# Reading a minibinder interface on an L,D-TPase domain protein

Target, a bacterial L,D-TPase catalytic domain-containing protein: MLDLVASLVVDLSDQKLTVYNSNHDVVRVIPVSTGKASTPTPIFDTKVFTKYRAVTLRGRTYTVPGVPYTMCVSANEAICMHAAPWQENAGKAFGVPRSNGCVRMPLAHARWLFENTPKGTPVSIQA

Starting minibinder: DSLEEKERMIEERIQQFMKENPDFAKAVAAYKEDDEEAVEEAGKHAEGFWELLSELEDEFGGGLI

Folding the sequences together gives this model.
Amino acid sequence: MLDLVASLVVDLSDQKLTVYNSNHDVVRVIPVSTGKASTPTPIFDTKVFTKYRAVTLRGRTYTVPGVPYTMCVSANEAICMHAAPWQENAGKAFGVPRSNGCVRMPLAHARWLFENTPKGTPVSIQA
Amino acid sequence: DSLEEKERMIEERIQQFMKENPDFAKAVAAYKEDDEEAVEEAGKHAEGFWELLSELEDEFGGGLI
């Protein structure tokens, strides 16, 4: 049986998230915006720990309610993948680093990924 | 700490928006349920919030989350 989403790779240099199925074929390539140089997304191998159709995400002294289609890839939820409609609606292109460490993606891609990515799915964040 | 003070100003702006936009605040509170209808309802009220977040990122050099 083919699993549509079996692993995810975030390429920090190319600012892309690649979705692989259980046959190791590429299913989708998503343009992303990961952490700015001052707040880089860490390089590590991990997995999807938690999923929220919408959630309040925390910065150091503030919280951002209503972040849609969020999947956290660290147990403490410091690093998550999510939609960024504020970036998209402002016409700011994905494919360049912009975030405080999380992996931002276009809303339609975030929804698709959320609906098709089980908890436990391996995620590798690479240079 | 100047960065922490700027981040607290961000929280104040967000909380003021929530106070001024009770329909959005109510919709966000309903997110405790993993419910497609709740996400859709919040989306109806979210345009102003996305604009606020974009403005805050421009003011503070990007990267709120």

The site runs along target residues R60 to V67, where Y62, V64 and P65 offer nonpolar surface, and takes in nearby P85 and W86. Target R53, K92 and R104 supply positive charges. The binder meets it with three helices, a connecting loop and a C-terminal tail.

All structures here are predicted, and every verdict on binding comes from scoring their interfaces, with nothing measured. Each design mutates the baseline, the best binder so far.

## Helix 3 and its flanking loops

What do V39L, F49V and W50L do together? In helix 3, V39 rests against target R53, F49 against target V64 and P65, and W50 against target P85 and W86.

Prediction: Binding is expected to be severely impaired. L39 and L50 keep their partners, and L50 adds target N89, but V49 only grazes target P65. Losing two aromatic rings probably thins the packing, though no mutation is tested alone.

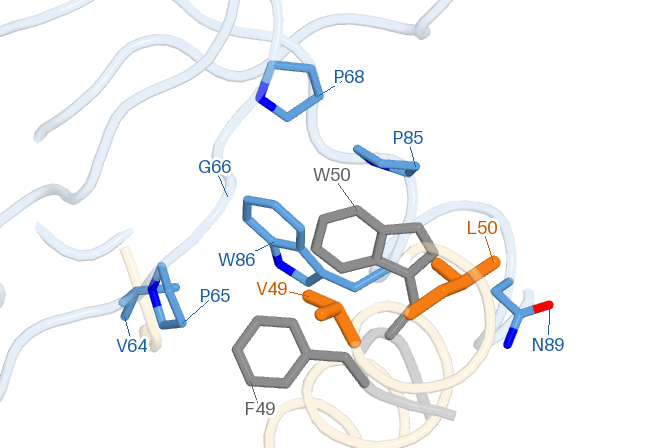
W50L and F49V near target V64, P65, P85 and W86, with old side chains gray, new ones orange and target residues blue. Each close-up shows one of several predicted models, with close polar atoms joined by dashes; the text goes by what most predictions agree on, which may be fewer bonds.

How does A42L with G62N fare? A42 has no stable partner, while G62 in the tail brushes target K36.

Prediction: The design is superior by the score and becomes the baseline. L42 reaches target G66, while N62 makes only glancing contacts. The added leucine packing is a plausible cause, but either mutation could contribute.

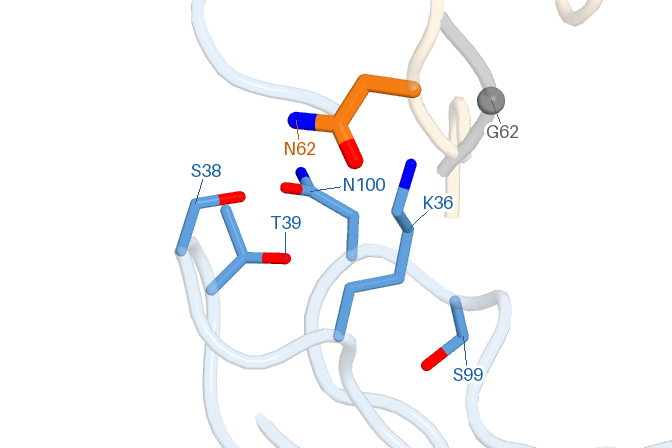
G62N beside target K36, S38, T39, S99 and N100.

What follows from D34Y and E57W? D34 lightly meets target R53 and F114; E57 hydrogen-bonds to target W86 and forms a salt bridge with target R104.

Prediction: The pair is predicted to impair binding greatly. The binder cannot be placed reliably, so its new contacts are unknown. Tryptophan cannot reproduce the glutamate's charge pairing, which may be part of the cost.

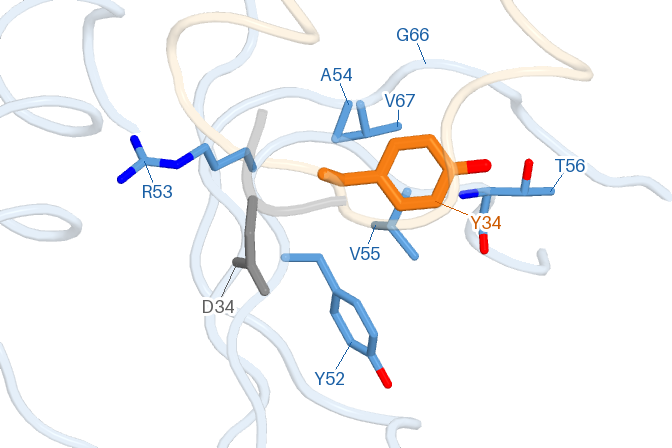
D34Y, laid onto the baseline's pose, near target Y52, R53 and A54.

## Helix 1 and the target's R60–Y62 loop

How do L3F, E11L and L64M compare with the baseline? L3 skims target R60. E11 and L64 both lean on target Y62; E11 also hydrogen-bonds to the target T63 backbone, and the L64 backbone to Y62.

Prediction: By the score, this design is far inferior. F3 settles against target R60 and M64 still meets target Y62, but L11 makes little contact and both hydrogen bonds disappear. These losses may outweigh the new packing.

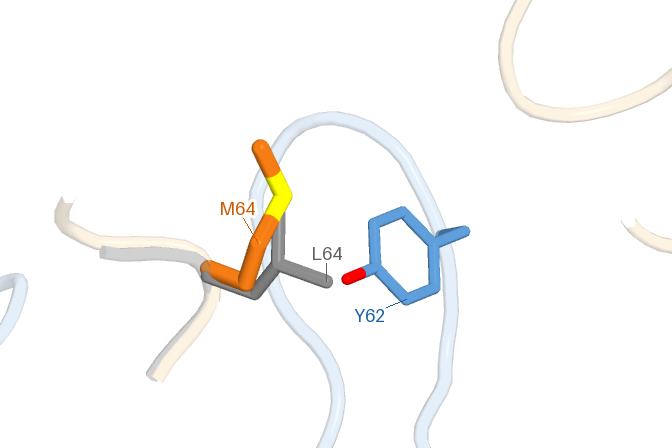
L64M next to target Y62.

What about L3K alone, replacing a leucine in slight contact with target R60?

Prediction: The score is essentially unchanged, and the baseline stays. K3 finds no lasting partner, suggesting that this position contributes little.

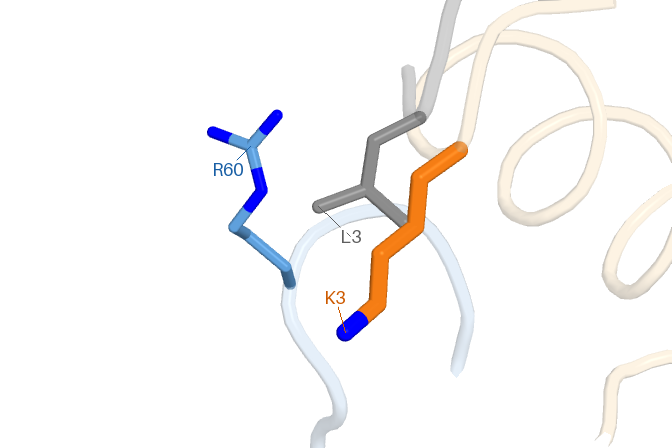
L3K with target R60.

## Contacts around target A54, Y62 and R104

What happens with Y31L, where the binder's loop tyrosine lies against target A54?

Prediction: This mutation is predicted to improve binding and is carried forward. L31 keeps the A54 contact, and binder E36 now rests on target R53. Leucine may fit this small nonpolar patch while letting nearby residues settle closer.

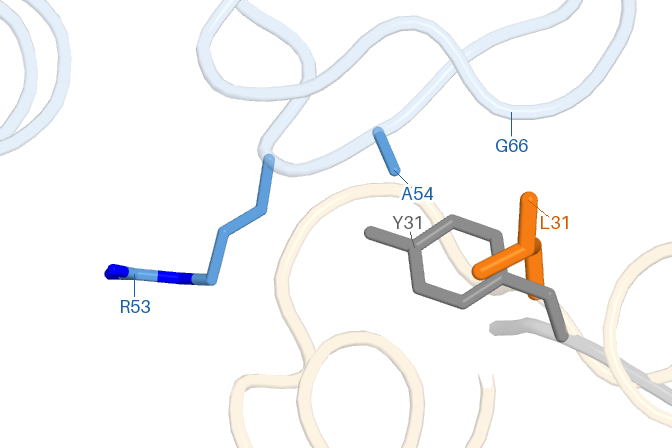
Y31L among target R53, A54 and G66.

What is the effect of I10A with L31A? I10 contacts target Y62, and L31 covers target A54.

Prediction: The design scores about level with the baseline and is not adopted. A10 loses its contact, A31 scarcely reaches A54, and binder E4 loses a salt bridge to target R60. The contacts do not explain why this costs so little.

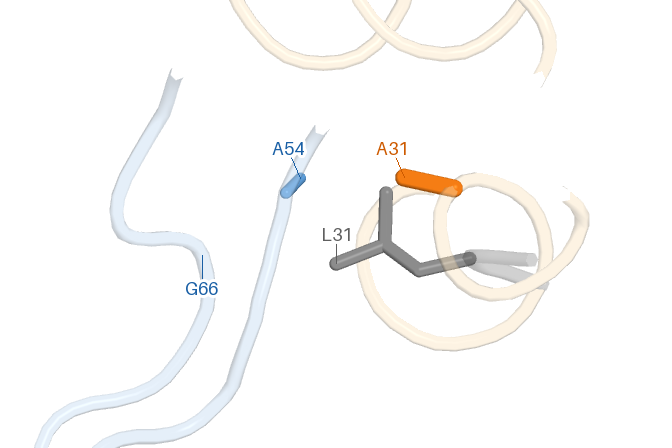
L31A near target A54 and G66.

Where do I10W and E57V leave the design? I10 sits on target Y62, while E57 bonds with target W86 and R104.

Prediction: They leave it far inferior by the score. W10 spans target Y62 and V64, but V57 makes neither the hydrogen bond nor the salt bridge, and binder F49 leaves V64. Both designs lacking E57 fare badly, which suggests its carboxylate matters, although each carries another mutation.

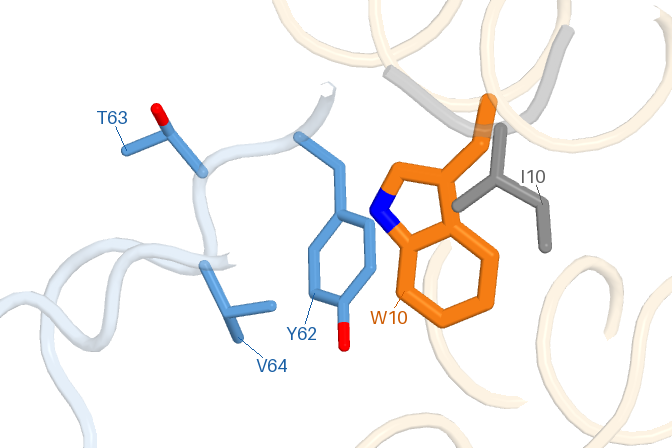
I10W alongside target Y62, T63 and V64.

Does R8A matter, given that the arginine grazes target T61?

Prediction: Modelled binding hardly moves, so R8 stays. Alanine makes a similarly faint contact, implying that the long charged side chain adds little here.

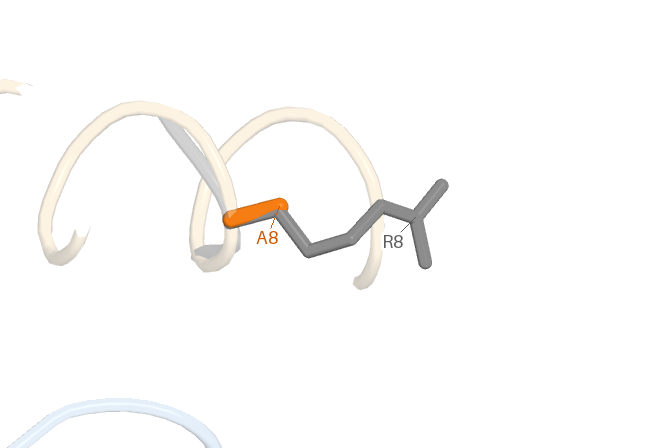
R8A, with no target residue close enough to be drawn.

## The loops and the face of helix 3

What comes of D34P and L64K? D34 forms a salt bridge with target R53, and L64 meets target Y62 through packing and a backbone hydrogen bond.

Prediction: Together they are predicted to impair binding sharply. P34 trades the salt bridge for packing and a backbone hydrogen bond to R53. K64 touches target G59 and Y62 without the hydrogen bond. Bonds from binder E57 to target W86 and from binder I65 to target N100 also vanish, perhaps because the tail shifts.

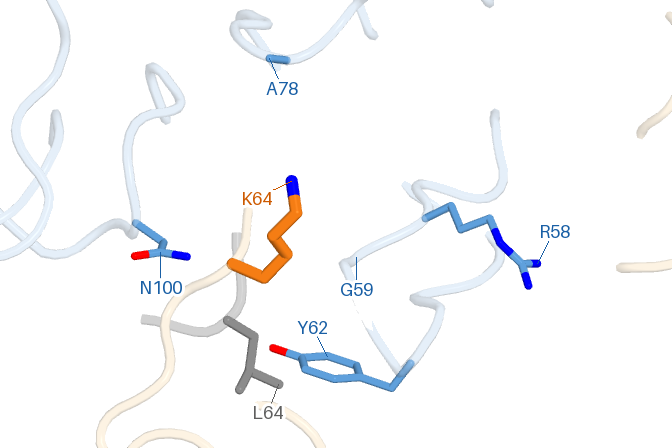
L64K amid target R58, G59, Y62 and N100.

How does the combination G43F, S54D and N62I perform? G43 has no steady partner, S54 lies at the fringe of target W86, A90 and K92, and N62 brushes target K36 and S38.

Prediction: Superior by the score, it becomes the baseline. F43 nestles against target P68, P85 and L107, while D54 contacts target A90 and forms a salt bridge with K92. I62 remains peripheral. Covering a nonpolar patch and pairing a charge probably help, though their shares cannot be separated.

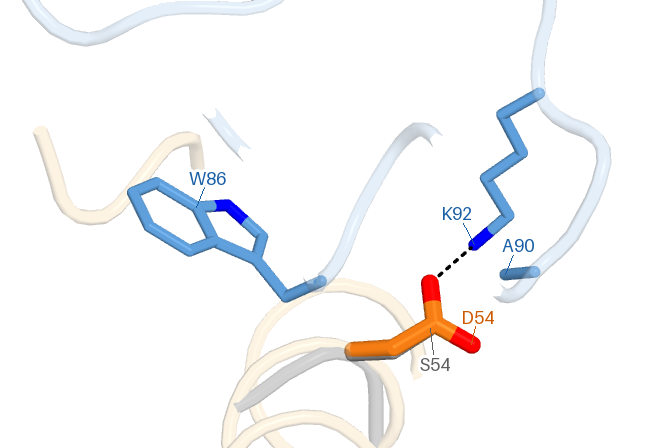
S54D facing target W86, A90 and K92.

## Along the target's R60–P65 stretch

What results from R8L, I10W and F49V? R8 skims target T61, I10 rests on target Y62, and F49 covers target V64 and P65.

Prediction: Computed binding is heavily impaired. L8 packs against T61, and W10 keeps Y62 and hydrogen-bonds to the target T63 backbone. However, V49 retains only a trace of contact with P65, and binder F43 leaves target P85. F49V and I10W have each appeared in another much inferior design, so either may be responsible.

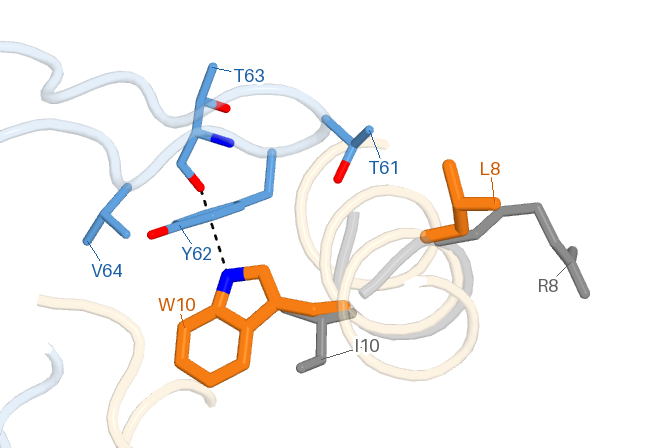
I10W and R8L by target T61, Y62, T63 and V64.

And I10V, which shortens the side chain lying on target Y62?

Prediction: The score is much the same, and I10 is retained. Valine still reaches Y62, so the extra carbon of isoleucine seems dispensable.

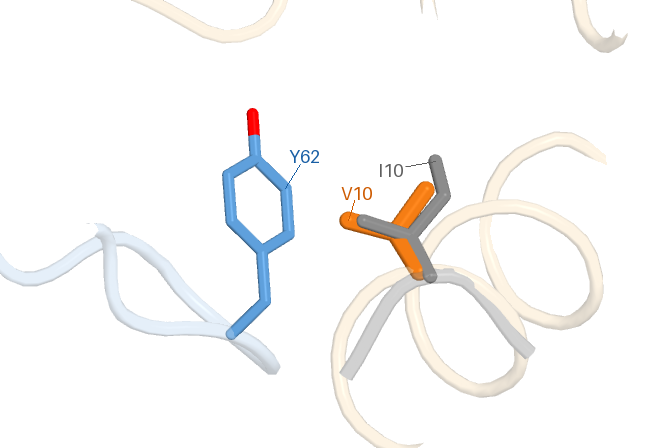
I10V beside target Y62.

What does E4I change, with E4 now only brushing target R60?

Prediction: No clear change in binding is expected, and the baseline stands. I4 lightly meets target T61 instead, consistent with a position at the interface's edge.

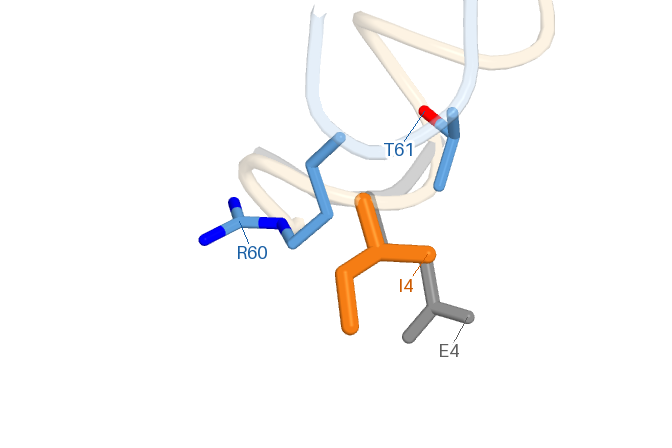
E4I near target R60 and T61.

## Around target H82, W86 and T63

How does the site respond to I65F? The terminal isoleucine sits among target L57, V64, V67, H82 and W86, with its backbone hydrogen-bonded to target R104.

Prediction: The design roughly ties with the baseline and is set aside. F65 contacts target L57, R58, Y62, V64 and C102, and its backbone bonds to H82 and R104. One set of contacts apparently substitutes for another.

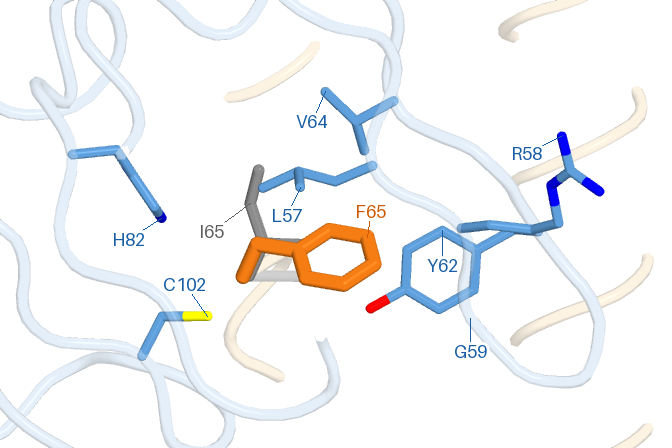
I65F among target L57, Y62, V64, H82 and C102.

What do D34E and W50V bring? D34 pairs with the charge of target R53, and W50 lies across target P68, P85 and W86.

Prediction: The result is inferior by the score. E34 loses the salt bridge despite keeping its charge. V50 holds P85 and W86 and adds target N89, but gives up P68. The altered reach of the acid, the smaller nonpolar surface, or both may account for the drop.

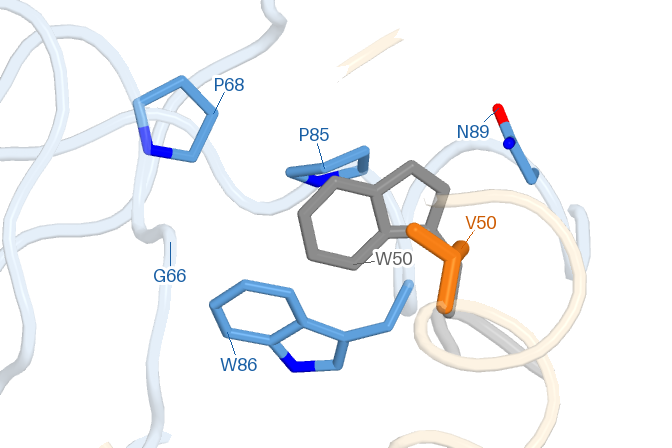
W50V with target P68, P85, W86 and N89.

What is the outcome of Q15R, at a glutamine that just reaches target T63?

Prediction: Predicted binding stays about even, and Q15 remains. R15 has no stable partner. Binder E7, E11 and I14 lose contacts with target T61, T63 and P65, respectively, so the contacts alone do not explain the tie.

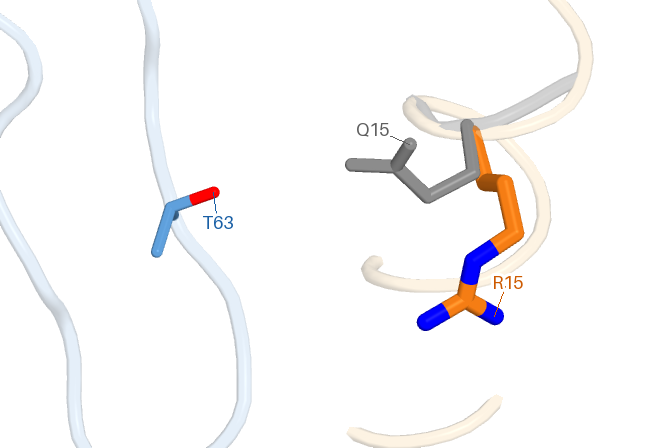
Q15R near target T63.

## What the target wants from a binder

The best design carries Y31L, A42L, G43F, S54D and G62I (by way of N62), and is far superior to the start by the score, with a confidently predicted interface.

Its sequence: DSLEEKERMIEERIQQFMKENPDFAKAVAALKEDDEEAVEELFKHAEGFWELLDELEDEFGIGLI

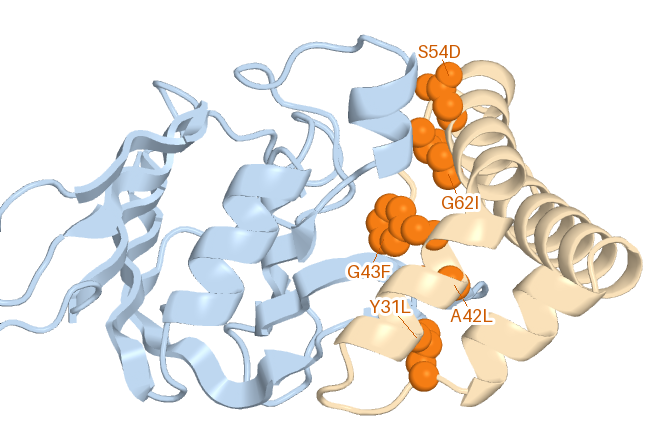
The whole final complex, with the target pale blue, the binder pale orange and side chains that differ from the start as orange spheres.

The predictions favor a broad nonpolar face on helix 3: L42 against target G66, and aromatic F43, F49 and W50, along with L53, over target V64, P65, P68, P85, W86 and L107. Around it they favor acids matched to the target's positive charges, with binder D34 at R53, D54 at K92 and E57 at R104.

In the loops, they prefer leucine to tyrosine at binder position 31, and favor keeping L64 on target Y62 and a bulky hydrophobic residue at 65. Binder positions 3, 4, 8, 10 and 15 tolerate the single mutations tried.

The predictions disfavor designs that shrink F49 or W50, replace D34, E57 or L64, or put tryptophan at position 10. Each of these warnings rests on mutations made in combination, so the cost of any one remains an inference.